# Side chains at the interface of a minibinder and the MunI regulatory protein

The starting design is a 77-residue minibinder with three helices, modelled against the bacterial MunI regulatory protein.

Target sequence: MPKASVKTIFGTALRSLREERGYSQEHLAERAGLHRNYVGGVERGERNIALENIVKLAQALSVRAKDLFDALP

Starting design: SEEDEKALEEIFKRYGKKASFIKDPRLRRLFYEARISLLGQLIAQLESEGLKSPLSKEVYEDFVKLRKRFKEAKAKV

In silico complex, binder last:
Amino acid sequence: MPKASVKTIFGTALRSLREERGYSQEHLAERAGLHRNYVGGVERGERNIALENIVKLAQALSVRAKDLFDALP
Amino acid sequence: SEEDEKALEEIFKRYGKKASFIKDPRLRRLFYEARISLLGQLIAQLESEGLKSPLSKEVYEDFVKLRKRFKEAKAKV
């Protein structure tokens, strides 16, 4: 289970990557096979995220799953 | 501890996801510890599910390497 700080970090990274591609939350959710409300909640750091959904989101964004966690310079 | 976790959460909500925004070395270490712990849990989950596809094996290897990088970064704080 991710800690609160990890949820916020993950959500911020997800939003940044989505916005870089010009996707709405609804469009990203559709591409990932997830509900729009779920994507929104994850981006706001309000939801835990399961491994399966991490992978689906990464694939929808055309990045590797690790890119959602990489905060090193 | 709990106060530190709240402080980290506020920093990341305001300033984003980069460790370079964390000036306090105690908070920077906690940031890395949280990432190391989460990646460890995800790695264990992948191992328990088996590495049946090239994608799951790729994700596993990426998480192992990233976790090692965070451990190395923590050691330099």

Binder helix 1 lies beside the target's Thr8 and Ile9. Helix 2 lays leucines across a hydrophobic patch formed by target Val6, Leu51, Ile54 and Phe69. Helix 3 follows the target from Arg64 to Leu72, combining nonpolar contacts with salt bridges.

All structures and binding effects described here are computed, not measured. Each design adds one mutation to the best sequence so far, called the reference.

## 1. F12V

With F12V, predicted affinity for the target increases over the starting design. In helix 1, Phe12 touches target Ile9, whereas valine meets both Ile9 and Thr12. Binder Glu5 also gains polar bonds to target Lys3 and Ser5, although binder Ala19 loses its backbone hydrogen bond to target Ala71. The smaller side chain may let the helices settle together more comfortably. This design becomes the reference.

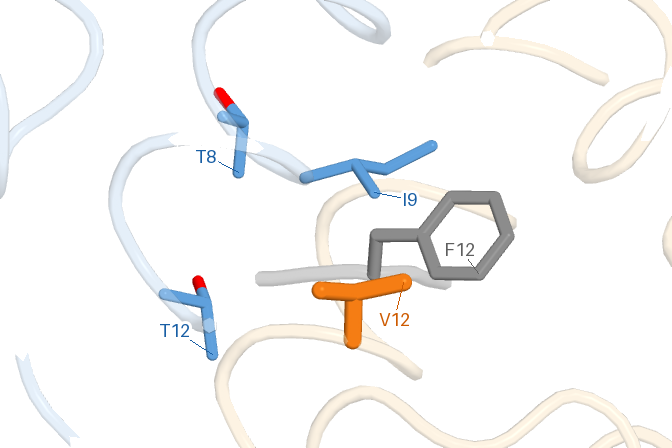
F12V beside target Thr8, Ile9 and Thr12, with the old side chain in gray, the new one in orange and target residues in blue. Each close-up shows one of several predicted models, with close polar atoms joined by dashes; only those that persist from model to model count as bonds in the text.

## 2. L8F

The expectation is that L8F weakens binding. Leu8, in helix 1, rests against target Ser5, while phenylalanine contacts Ile9 instead. Binder Leu30 reaches target Met1, but binder Glu5 lets go of target Lys3 and Ser5. The ring probably shifts the way helix 1 sits, and the reference keeps leucine.

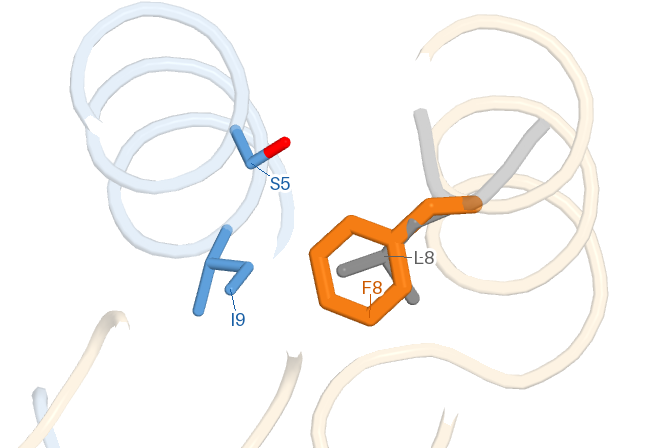
L8F with target Ser5 and Ile9.

## 3. D62E

Variant D62E behaves in the model as a severely compromised binder. Asp62, in helix 3, forms a salt bridge with target Arg64 and lies against Lys66. The glutamate variant cannot be placed reliably on the target, so its contacts are unknown. Since the charge is unchanged, the extra methylene is the likely difficulty. Asp62 stays.

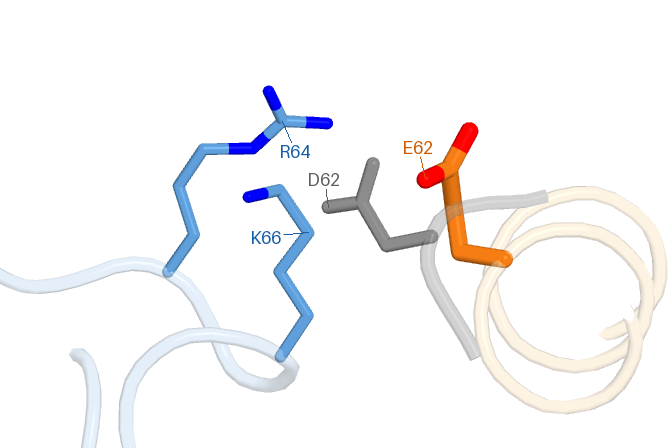
D62E near target Arg64 and Lys66.

## 4. L39F

Compared with the reference, the binder carrying L39F shows a large loss of predicted affinity. Both side chains reach from helix 2 to target Phe69. With phenylalanine, however, binder Ala34, Phe63 and Leu66 part from target Val6, Lys66 and Phe69, respectively. The larger ring may wedge apart surfaces that fit closely around leucine. The mutation is dropped.

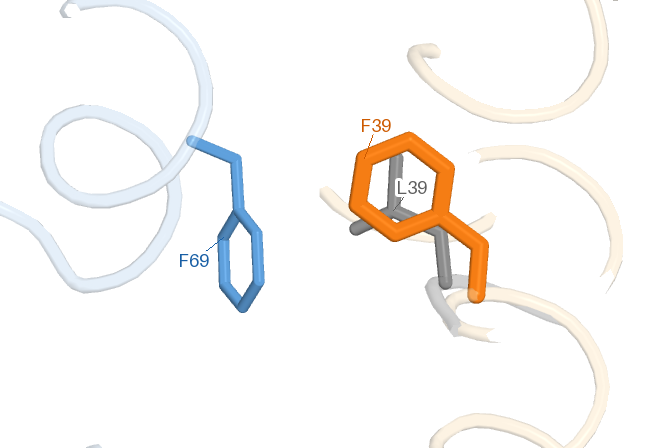
L39F beside target Phe69.

## 5. F70Y

The F70Y variant's engagement with the target is predicted to intensify. Tyrosine keeps the contact that this helix 3 ring makes with target Leu72 and adds a hydrogen bond to the backbone of target Asp70. Binder Leu38 also picks up target Phe10. The hydroxyl seems to supply a polar bond at no cost in packing. F70Y joins F12V in the reference.

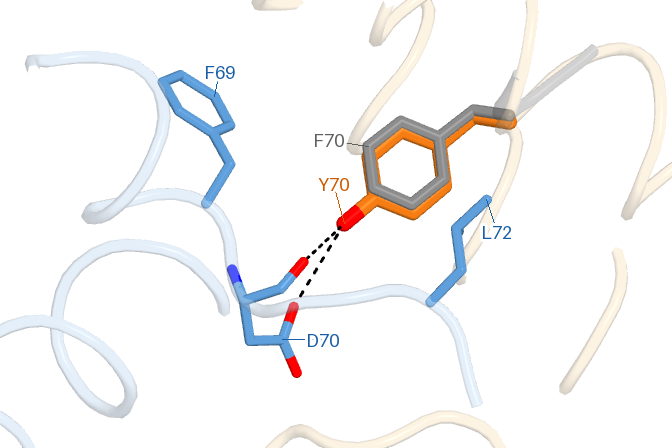
F70Y with target Phe69, Asp70 and Leu72.

## 6. E9H

If E9H is tested, it is expected to come out far behind the reference. Glu9, in helix 1, touches target Ala4 and Thr8 and hydrogen-bonds to the latter; histidine merely rests against Thr8. Among other shifts, binder Val12 loses target Thr12, and binder Arg35 loses a salt bridge to target Asp70. A rigid ring may unsettle the helix, a cost that contacts gained elsewhere apparently fail to offset. Glu9 is retained.

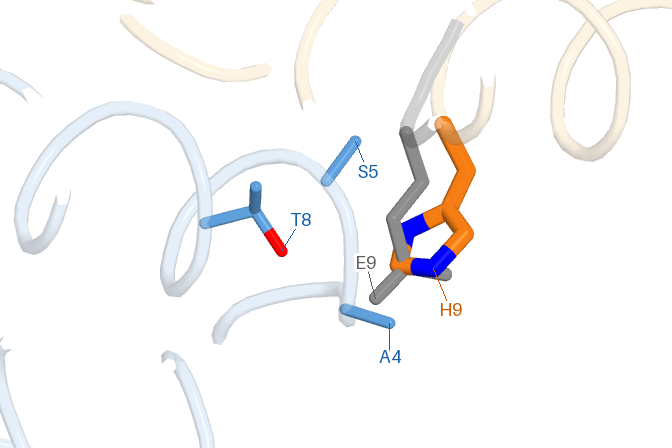
E9H near target Ala4, Ser5 and Thr8.

## 7. E9T

With E9T, computed affinity stays about where it is. Like histidine, threonine touches target Thr8 but gives up glutamate's hydrogen bond and its contact with target Ala4. This time the rest of the interface is undisturbed, which suggests that histidine's penalty comes from its shape more than from the missing glutamate. The reference is unchanged.

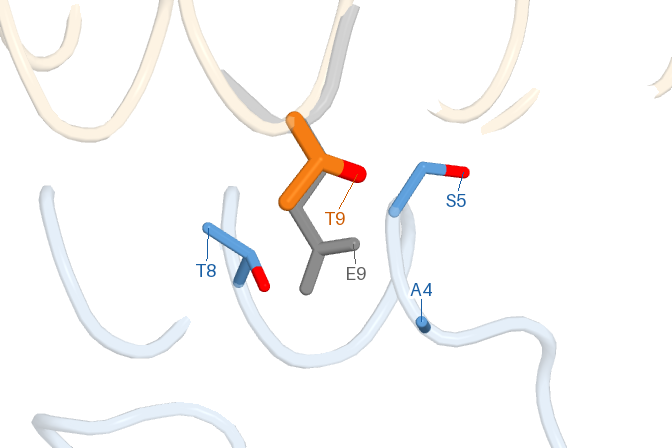
E9T near target Ala4, Ser5 and Thr8.

## 8. V12M

The prediction is that V12M weakens binding. In the current reference, Val12 nestles among target Thr8, Ile9 and Thr12. Methionine misses Thr8, and binder Glu9 slips away from target Ala4. Like the original phenylalanine, methionine is hydrophobic but probably too large for this close approach of helices. Valine remains.

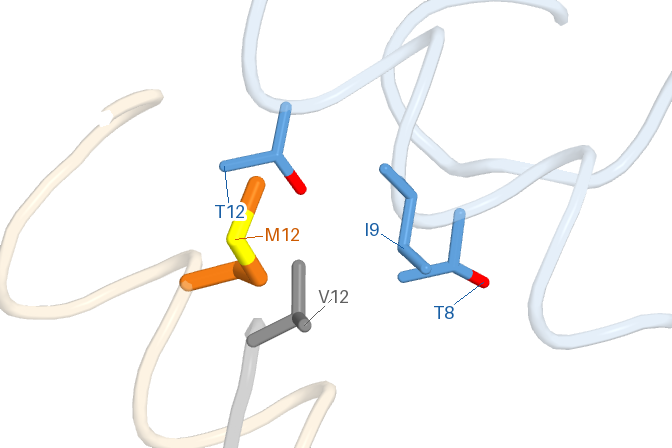
V12M with target Thr8, Ile9 and Thr12.

## 9. E5K

Variant E5K is modelled as a poorer binder. Glu5, early in helix 1, makes a salt bridge with target Lys3 and a hydrogen bond with Ser5. Lysine trades these for a contact with target Pro2, and other contacts rearrange, with binder Phe31 moving from target Ile9 to Ala71. Placing a positive charge near target Lys3 is a plausible cause of the decline. The mutation is not kept.

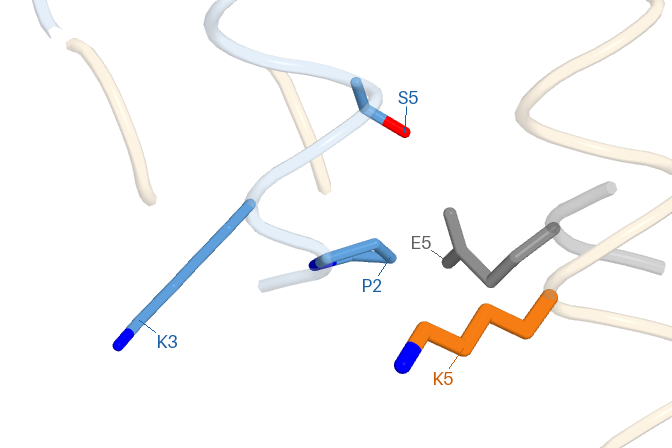
E5K beside target Pro2, Lys3 and Ser5.

## 10. L38V

Relative to the reference, the binder carrying L38V shows a loss of computed affinity. Leu38 extends from helix 2 to target Val6, Phe10 and Phe69, but valine falls short of Phe10. Helix 1 also sheds contacts, while others appear around target Phe69 and Ala71. This hydrophobic site seems to need leucine's reach, and Leu38 stays.

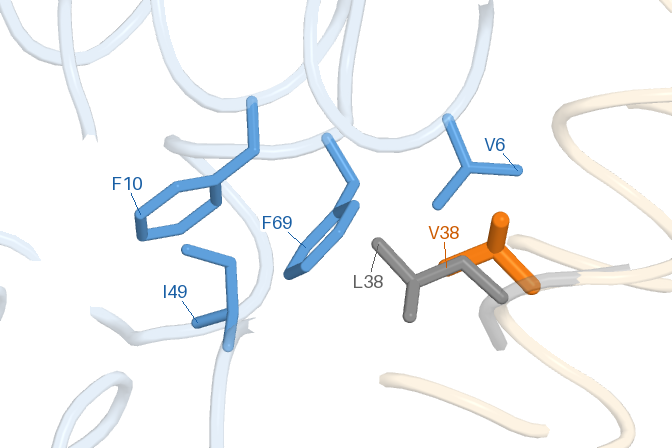
L38V among target Val6, Phe10, Ile49 and Phe69.

## 11. K17A

The K17A variant's hold on the target is predicted to tighten. Lys17, in the loop after helix 1, contacts target Ala13, Ser16 and Asp70, with a hydrogen bond to Ser16. Alanine instead sits against target Ile9, Thr12 and Ala13. A snug methyl group may be worth more here than a flexible charged chain, even though binder Arg35 loses its salt bridge to target Asp70. K17A is carried forward with F12V and F70Y.

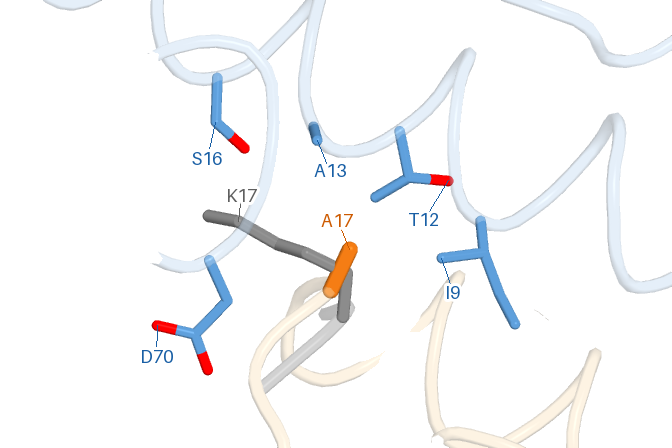
K17A with target Ile9, Thr12, Ala13, Ser16 and Asp70.

## 12. E5S

If E5S is tested, it is expected to finish about level with the new reference. Serine touches target Pro2 and lacks glutamate's bonds to target Lys3 and Ser5. Binder Glu9 switches its hydrogen bonding from target Thr8 to Ser5, perhaps compensating. The salt bridge thus looks dispensable, which supports repulsion as the explanation for E5K. The reference keeps Glu5.

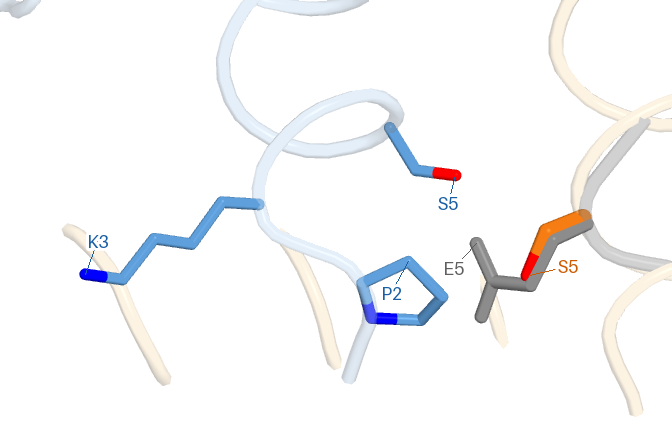
E5S beside target Pro2, Lys3 and Ser5.

## 13. D62V

With D62V, predicted affinity falls sharply. Valine still touches target Lys66 but cannot form aspartate's salt bridge to Arg64. Binder Glu58 and Val59 also lose their packing against target Arg64 and Ala65, respectively, although new contacts form elsewhere. Read alongside D62E, this suggests that the site needs both a negative charge and a short side chain. Aspartate is retained.

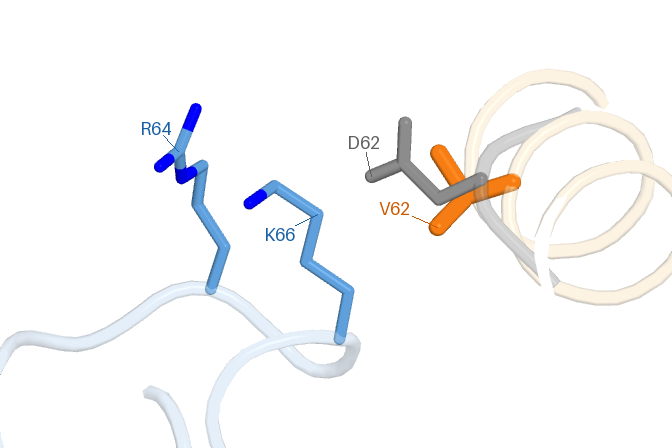
D62V near target Arg64 and Lys66.

## 14. E5Y

The expectation is that E5Y leaves binding essentially unchanged. Tyrosine exchanges the polar bonds to target Lys3 and Ser5 for contacts with Met1 and Pro2, and binder Glu9 again turns to target Ser5. Since small and large neutral residues both fit, size appears to matter little at binder position 5. The reference stands.

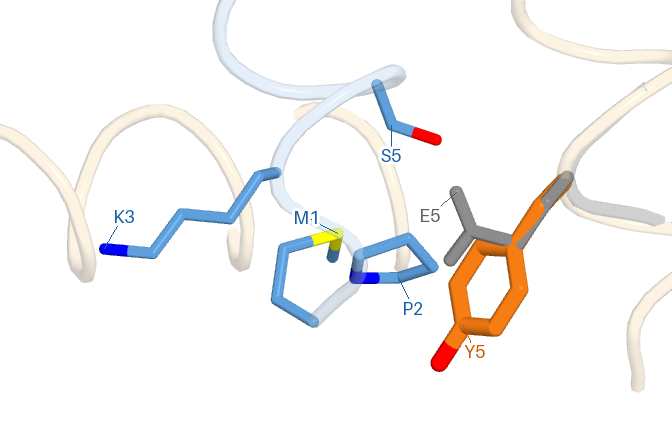
E5Y with target Met1, Pro2, Lys3 and Ser5.

## 15. R69M

Variant R69M behaves in the model much like the reference. Arg69, in helix 3, leans on target Leu72 and hydrogen-bonds to the backbone of Ala71, Leu72 and Pro73. Methionine finds no lasting contact, while binder Arg35 gains a hydrogen bond to the backbone of target Phe69. Bonds to a chain end that is probably mobile and wet may bring little net benefit. The mutation is not adopted.

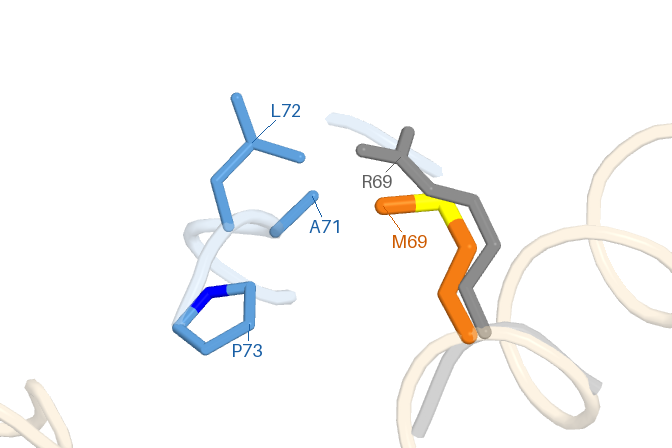
R69M near target Ala71, Leu72 and Pro73.

## 16. V12N

Compared with the reference, the binder carrying V12N shows a large drop in predicted affinity. Asparagine touches target Thr8 and makes a backbone hydrogen bond with Thr12, but valine's packing against Ile9 and Thr12 is gone. Binder Glu5 and Glu9 lose contacts too, while new ones appear at target Ala71 and Leu72. A polar amide is probably costly to bury beside target Ile9, so modest size alone seems insufficient. Val12 stays.

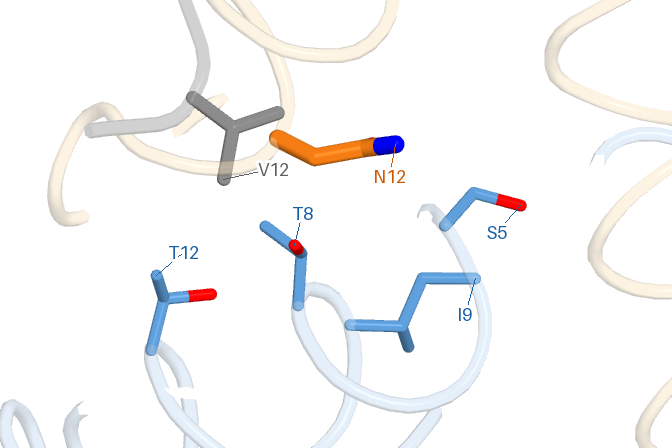
V12N with target Ser5, Thr8, Ile9 and Thr12.

## 17. A73D

The A73D variant's engagement with the target is predicted to remain about steady. Ala73, late in helix 3, only grazes target Leu72, and aspartate has no persistent partner. Binder Tyr70 loses its hydrogen bond to the target backbone as binder Arg35 gains one, possibly an even trade. The position appears peripheral, and alanine is kept.

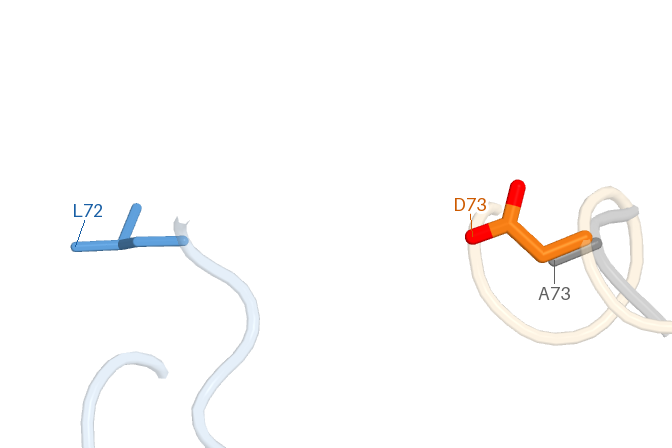
A73D beside target Leu72.

## What the target wants from a binder

The best design overall is design 11, which combines F12V, K17A and F70Y and is predicted to bind far better than the starting design.

Final sequence: SEEDEKALEEIVKRYGAKASFIKDPRLRRLFYEARISLLGQLIAQLESEGLKSPLSKEVYEDFVKLRKRYKEAKAKV

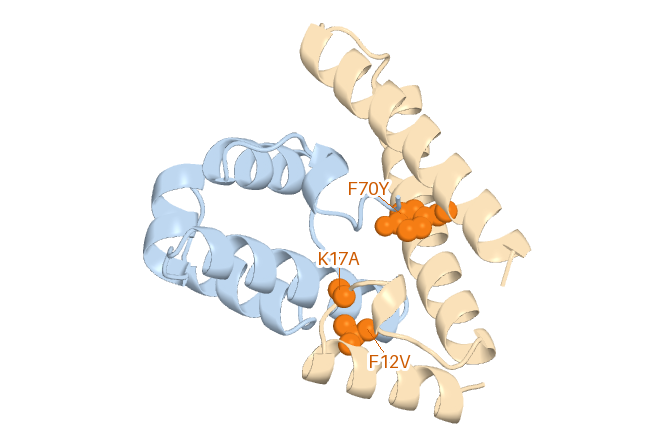
The whole final complex, with the target in pale blue, the binder in pale orange and the side chains that differ from the start as orange spheres.

The predictions favor a closely fitted hydrophobic center. Binder Leu38, Leu39, Phe63 and Leu66 surround target Phe69, while binder Leu42 and Leu46 cover target Leu51. Of these, only positions 38 and 39 are varied, and leucine is preferred to a shorter residue at the first and a bulkier one at the second.

Facing target Ile9 and Thr12, the predictions favor compact nonpolar side chains: valine at binder position 12 and alanine at 17. On helix 3 they favor precisely placed polar groups, with binder Asp62 pairing with target Arg64 and binder Tyr70 reaching the backbone of target Asp70.

Binder positions 5, 69 and 73 appear more forgiving, and position 9 accepts threonine, so a modelled hydrogen bond or salt bridge is not always needed. The changes to avoid in the binder, by these predictions, are a positive charge at 5, aromatic rings at 8, 9 or 39, a large or polar residue at 12, a shorter side chain at 38, and a longer or uncharged one at 62.